# Changes to a minibinder against integration host factor subunit alpha

The target was bacterial integration host factor subunit alpha.

Target sequence: MTKKELADVIHTKIGLSKRESAEIVEFFFEVAKEKLSRGEGIKLPRFGSFRVQSRKARKGRNPATGETIEIAERRAVVFKPSRFLRDAIDKQTA

Starting binder: SRRRRLTIRLMRRGISILEEAGKLSPPLREALEERIREVEEAEGDNFIFYFMAFIVAFPEALNQ

This is the structural model for those sequences.
């Protein structure tokens, strides 16, 4: 699921512009990242849940130049939508 | 906050749309108003999570 898909759902359901819908989605993820960075869990009944995934440092390649680059260890926030949210997104794209 | 007040205004507008369409049963109204109370009472910026839950549930009510 992408931020665009979620923004499209907001746009369709409430009638906010696509720009305003994208801003709300960005804010939503910013708040989630802040809480997770403090070690707080986030559980949203019928909406979904957030997880933190750690990625180990590894080597990658710049596909444009072919140069080997170091990809630093990172924490990634992963959002797992509920069945309700997934169904709403699928209807939007169908 | 300003974002919280705007969010509540949008949620109330959504309820009004359902009412005008004749699709706002009393149980549905109560459920949606509870979501507004959750936004009003949320600590800090946590209200955004309750708003997103409201949004997801909203079209399911209209399409049923």
């Amino acid at each position: 699921m992408t931020k665009k898909e979620l923004a499209d759902v907001i746009h369709t359901k409430i009638g906010l512009s696509k720009r305003e819908s994208a801003e709300i989605v960005e804010f939503f993820f910013e708040v989630a990242k802040e809480k997770l960075s403090r070690g707080e869990g986030i559980k949203l009944p019928r909406f979904g849940s957030f997880r933190v995934q750690s990625r180990k440092a590894r080597k990658g390649r710049n596909p444009a130049t072919g140069e080997t680059i170091e990809i630093a260890e990172r924490r990634a926030v992963v959002f797992k939508p509920s069945r309700f949210l997934r169904d709403a997104i699928d209807k939007q794209t169908a | 906050s300003r974002r919280r007040r705007l969010t509540i205004r949008l949620m109330r507008r959504g309820i009004s749309i359902l009412e005008e369409a004749g699709k706002l049963s009393p149980p549905l109204r109560e459920a949606l108003e509870e979501r507004i109370r959750e936004v009003e009472e949320a600590e800090g910026d946590n209200f955004i999570f309750y708003f997103m839950a409201f949004i997801v549930a909203f079209p399911e009510a209209l399409n049923q």

Every structure and binding outcome described here was predicted computationally rather than measured.

## Trial 1: R35Q

R35Q, in the binder's second helix, made no predicted difference. Neither arginine nor glutamine kept a steady hold on the target, so there was probably little for the change to affect. The starting design remained the running best.

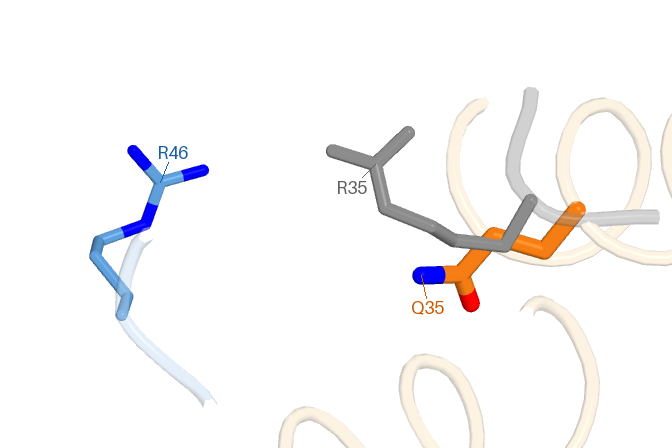
R35Q near target R46, with the old side chain gray, the new one orange and the target residue blue. The close-ups each come from a single predicted structure, whose polar contacts are dashed; only those that persist from model to model count as bonds in the text.

## Trial 2: T7S, D45K and V56I

T7S in the first helix, with D45K and V56I in the third, gave a predicted gain, and all three were kept. S7 grazed target I24, where threonine had lacked a partner. K45 lay against target F27 and V31, as aspartate had, and its reversed charge added a salt bridge to target E34.

V56 had touched target F47 and F84 and made a backbone hydrogen bond to K13, whereas the larger I56 sat among target L6, F50, V77 and F79. The whole binder shifted, bringing its L28 onto target A88, so no single change could take the credit.

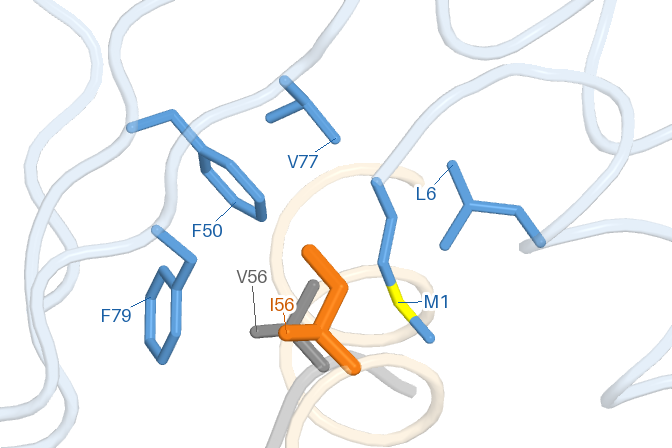
V56I with target M1, L6, F50, V77 and F79, the old binder overlaid on the new pose.

## Trial 3: F54M

A large predicted loss followed F54M in the third helix, and it was dropped. Phenylalanine had only brushed target I14 and F47, yet with methionine the binder could not be placed reliably. Such light contacts did not explain the size of the loss.

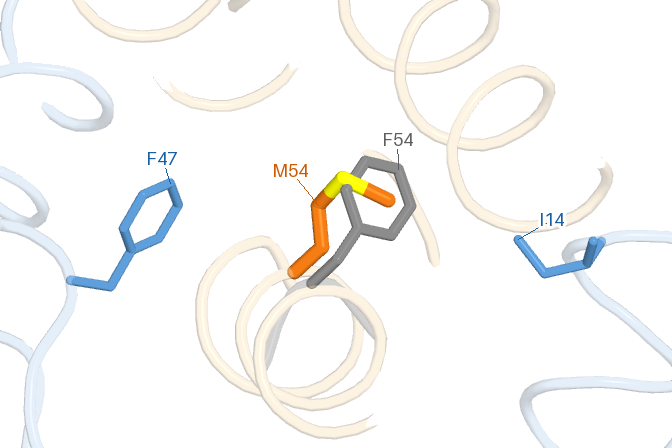
F54M with target I14 and F47.

## Trial 4: P59D

P59D, late in the third helix, brought a predicted gain and joined the running best. Aspartate preserved proline's contact with target V9 and added a salt bridge to target K13, against which binder L62 also settled. The charge pair was a likely contributor, though removing a proline from a helix may also have helped.

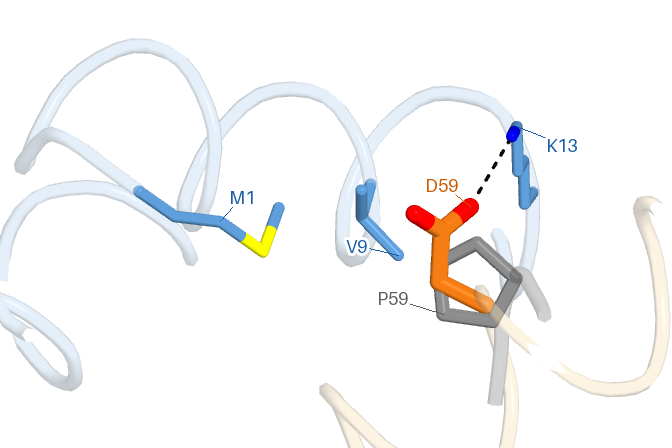
P59D with target M1, V9 and K13.

## Trial 5: F54Q

With F54Q in the third helix, the prediction stayed level, and phenylalanine was retained. Both side chains skimmed target F47. The aromatic ring therefore seemed dispensable, at least in this background, which left the methionine result unexplained.

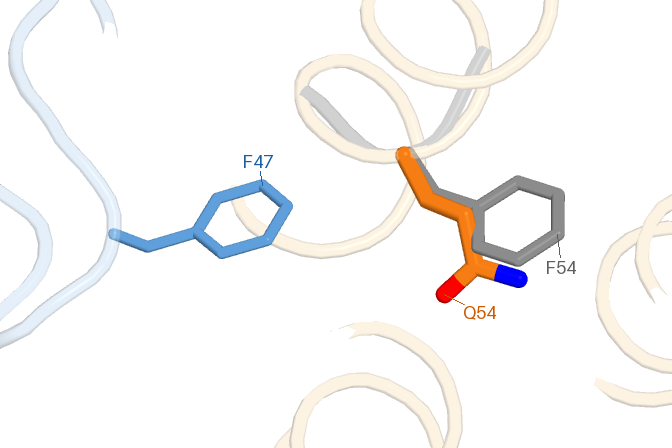
F54Q beside target F47.

## Trial 6: I55E

The third-helix change I55E produced a predicted loss and was discarded. Isoleucine had rested on target V9 and I10, while glutamate met I14 instead. All three are hydrophobic, so the carboxylate probably gave up water without finding a compensating partner.

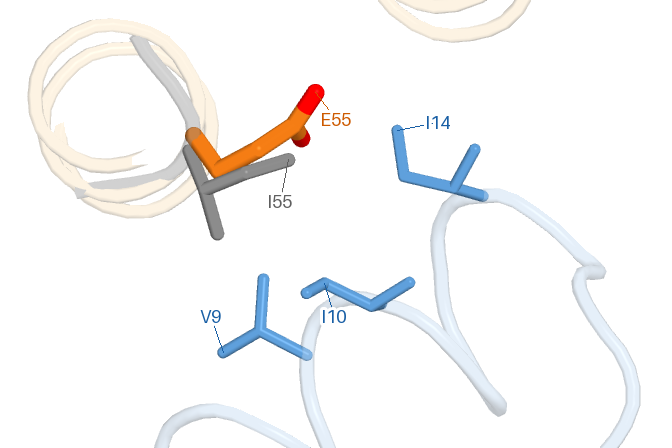
I55E with target V9, I10 and I14.

## Trial 7: R35Q

R35Q was tried again in the second helix, and this time yielded a predicted gain and was kept. By now position 35 lay against target F47, with either side chain. With glutamine, binder E34 and Y50 also reached that ring, and binder L28 reached target I89. A smaller, neutral residue may have let its neighbours settle, an advantage it would have lacked in the first trial, before this position engaged the target.

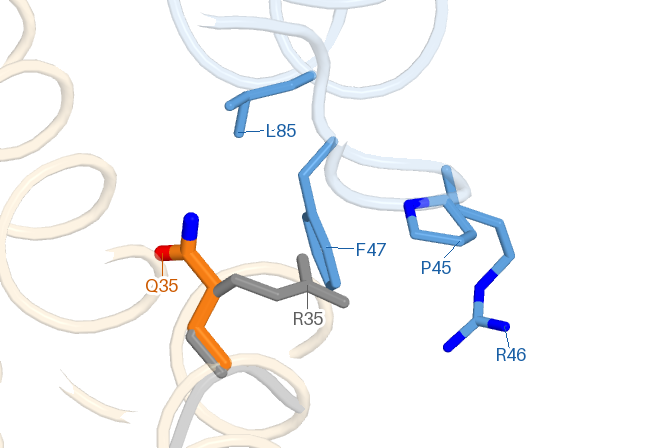
R35Q with target P45, R46, F47 and L85.

## Trial 8: F47A and F49Y

Pairing F47A with F49Y in the binder's third helix left the prediction essentially unchanged, and neither was adopted. Alanine gave up the contact with target F27. Tyrosine held phenylalanine's place against target F28, V31, A32 and I42 but lost K35 and L44. New contacts elsewhere, including a hydrogen bond from binder S25 to the backbone of target A88, may have compensated.

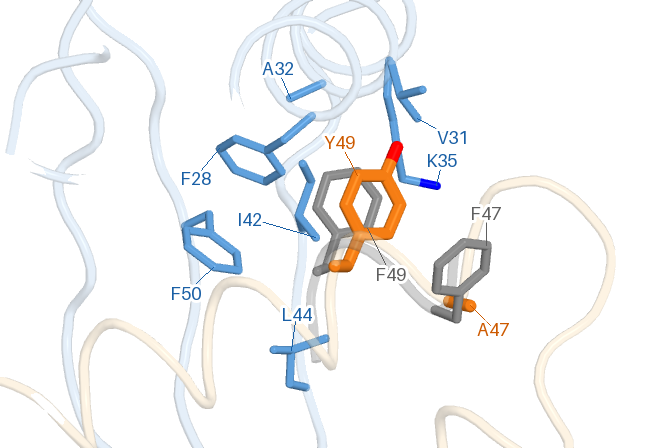
F49Y and F47A with target F28, V31, A32, K35, I42, L44 and F50.

## Trial 9: R3Y

Neither a predicted gain nor a loss came from R3Y in the first helix, so arginine stayed. Both residues leaned on target I24 and F27, suggesting that nonpolar surface mattered more here than charge.

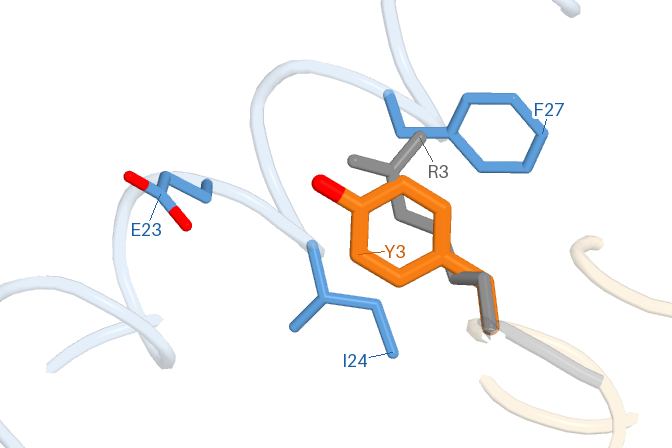
R3Y with target E23, I24 and F27.

## Trial 10: A31I

A31I, in the second helix, was predicted to be neutral and was set aside. Alanine had touched target F84, and isoleucine extended to F47 and L85 as well. Binder L28 lost target I89, however, so the added bulk may simply have traded one hydrophobic contact for another.

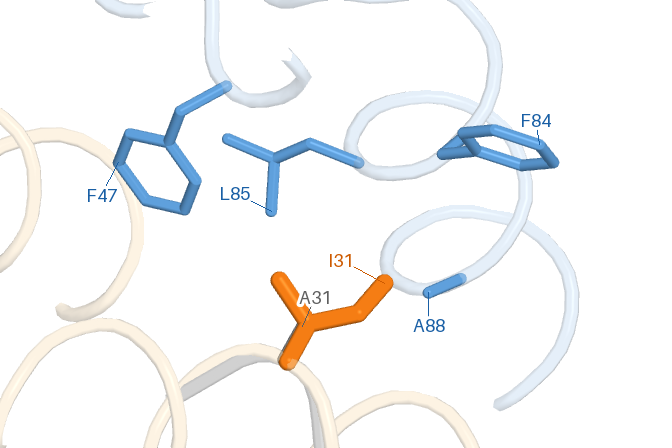
A31I with target F47, F84, L85 and A88.

## Trial 11: R3F and N63Q

R3F in the first helix and N63Q in the third left predicted binding about the same, and neither was carried forward. Phenylalanine added target E23 to arginine's contacts with I24 and F27, and binder R2 formed a salt bridge with that glutamate. Position 63 only grazed target K13 either way. The extra contacts brought no evident benefit.

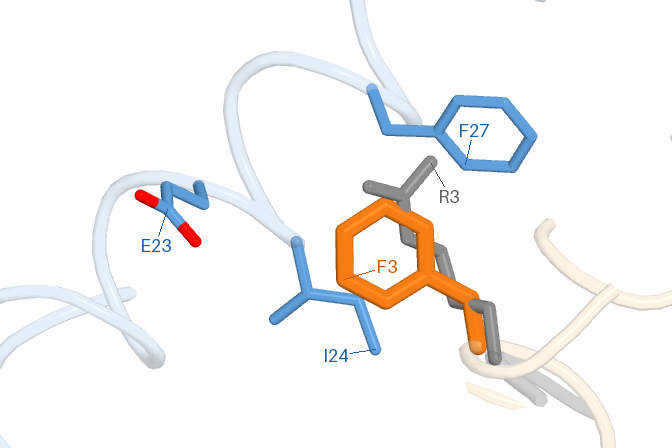
R3F with target E23, I24 and F27.

## Trial 12: S7M

The prediction held steady with S7M in the first helix, and serine remained. Methionine lay across target I24 and F27, where serine had just brushed I24. Binder R3 and I48 both lost target I24, so the longer side chain may have taken over surface that was already covered.

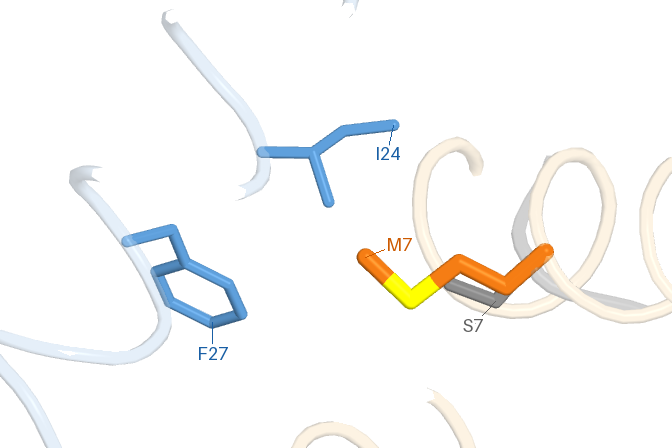
S7M with target I24 and F27.

## Trial 13: A61Y

A61Y, near the end of the third helix, led to a predicted loss and was rejected. Tyrosine engaged target I89 more fully than alanine had, but binder L28 lost that residue and binder E60 lost its salt bridge to target R86. The ring may have crowded out more useful interactions.

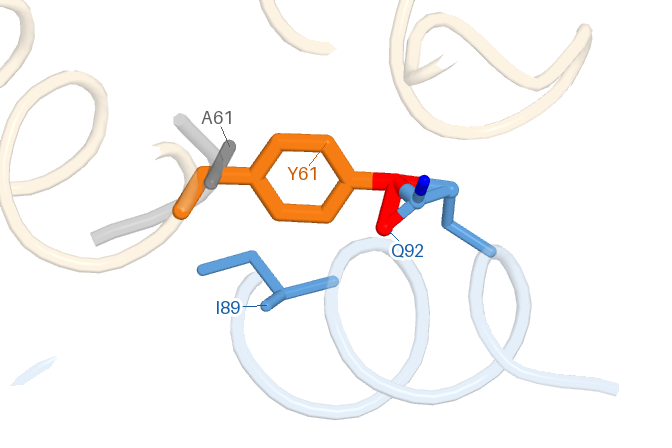
A61Y with target I89 and Q92.

## Trial 14: F58W

F58W in the third helix made no appreciable predicted difference, and the running best stood. Both rings covered target V9, K13 and I14. With tryptophan, binder I55 lost target V9 and binder E60 came near the like-charged target D90, possibly offsetting any benefit of a larger ring.

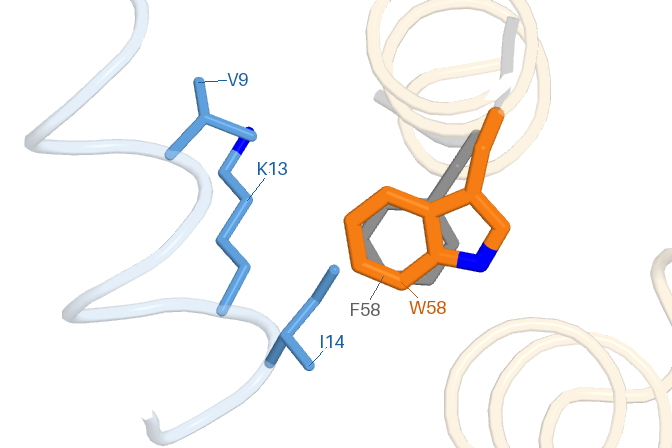
F58W with target V9, K13 and I14.

## Trial 15: L28R

L28R in the second helix caused a large predicted loss and was not kept. Leucine had nestled against target A88 and I89, but arginine found no stable partner, and binder E34 and Q35 both left target F47. A long, charged side chain probably suited this hydrophobic patch poorly and loosened the helix's hold.

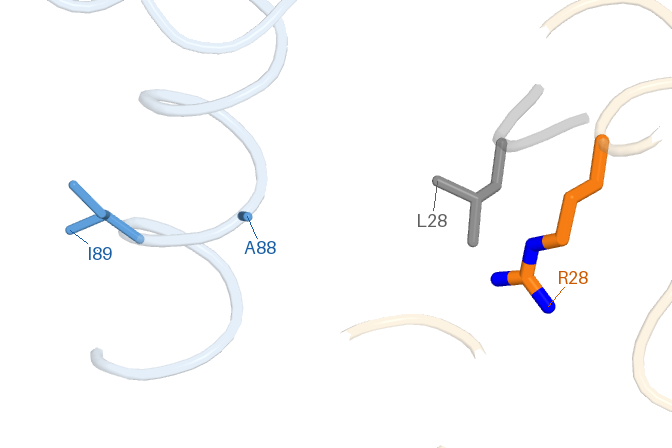
L28R with target A88 and I89.

## Trial 16: A53G and A61K

Together, A53G and A61K in the third helix delivered a predicted gain and entered the running best. A53 had pressed against target F50 and F79, whereas glycine lightly touched those two, L44 and F47. K61 turned alanine's glancing contact with target I89 into a fuller one and hydrogen-bonded to its backbone.

Binder P27 also reached target K91, although binder L28 lost target I89. Flexible lysine may have fitted where tyrosine had not, but its effect could not be separated from glycine's.

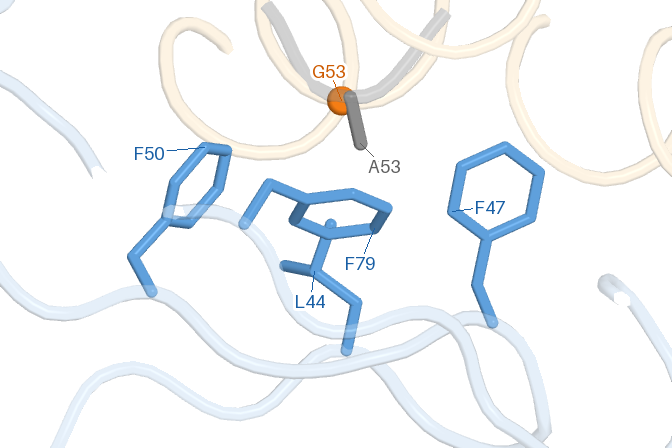
A53G with target L44, F47, F50 and F79.

## The final design

The best design overall carried T7S, R35Q, D45K, A53G, V56I, P59D and A61K. It showed a large predicted gain over the start, with a confidently modelled interface.

Final binder: SRRRRLSIRLMRRGISILEEAGKLSPPLREALEEQIREVEEAEGKNFIFYFMGFIIAFDEKLNQ

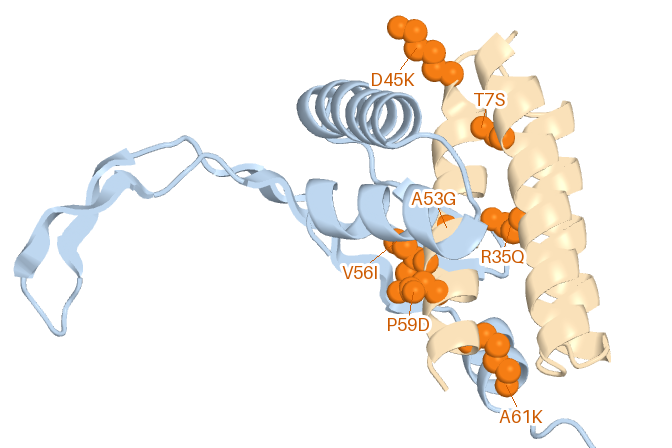
The final complex, with the target pale blue, the binder pale orange and side chains that differ from the start as orange spheres.

## What this target wants from a binder

The predictions favored a hydrophobic third helix at the centre of the interface. Binder I48, F49 and M52 gathered around target F28, I55 covered target V9 and I10, and I56 reached target L6 and F79. Either aromatic residue tried at binder position 58 served against target V9, K13 and I14. On the second helix, the preference was for leucine at 28, against target A88, and neutral glutamine over arginine at 35, against target F47.

Around that core, the favored design placed complementary polar groups: binder D59 with target K13, E60 with target R86, and K61 with the backbone of target I89. Of these, only D59 was introduced on its own.

The changes to avoid were charged residues at the hydrophobic positions 28 and 55, tyrosine at 61 and, for unclear reasons, methionine at 54. Bulky hydrophobic replacements at 3, 7 and 31 offered no predicted gain, so a new contact was best judged alongside what its neighbours kept or lost.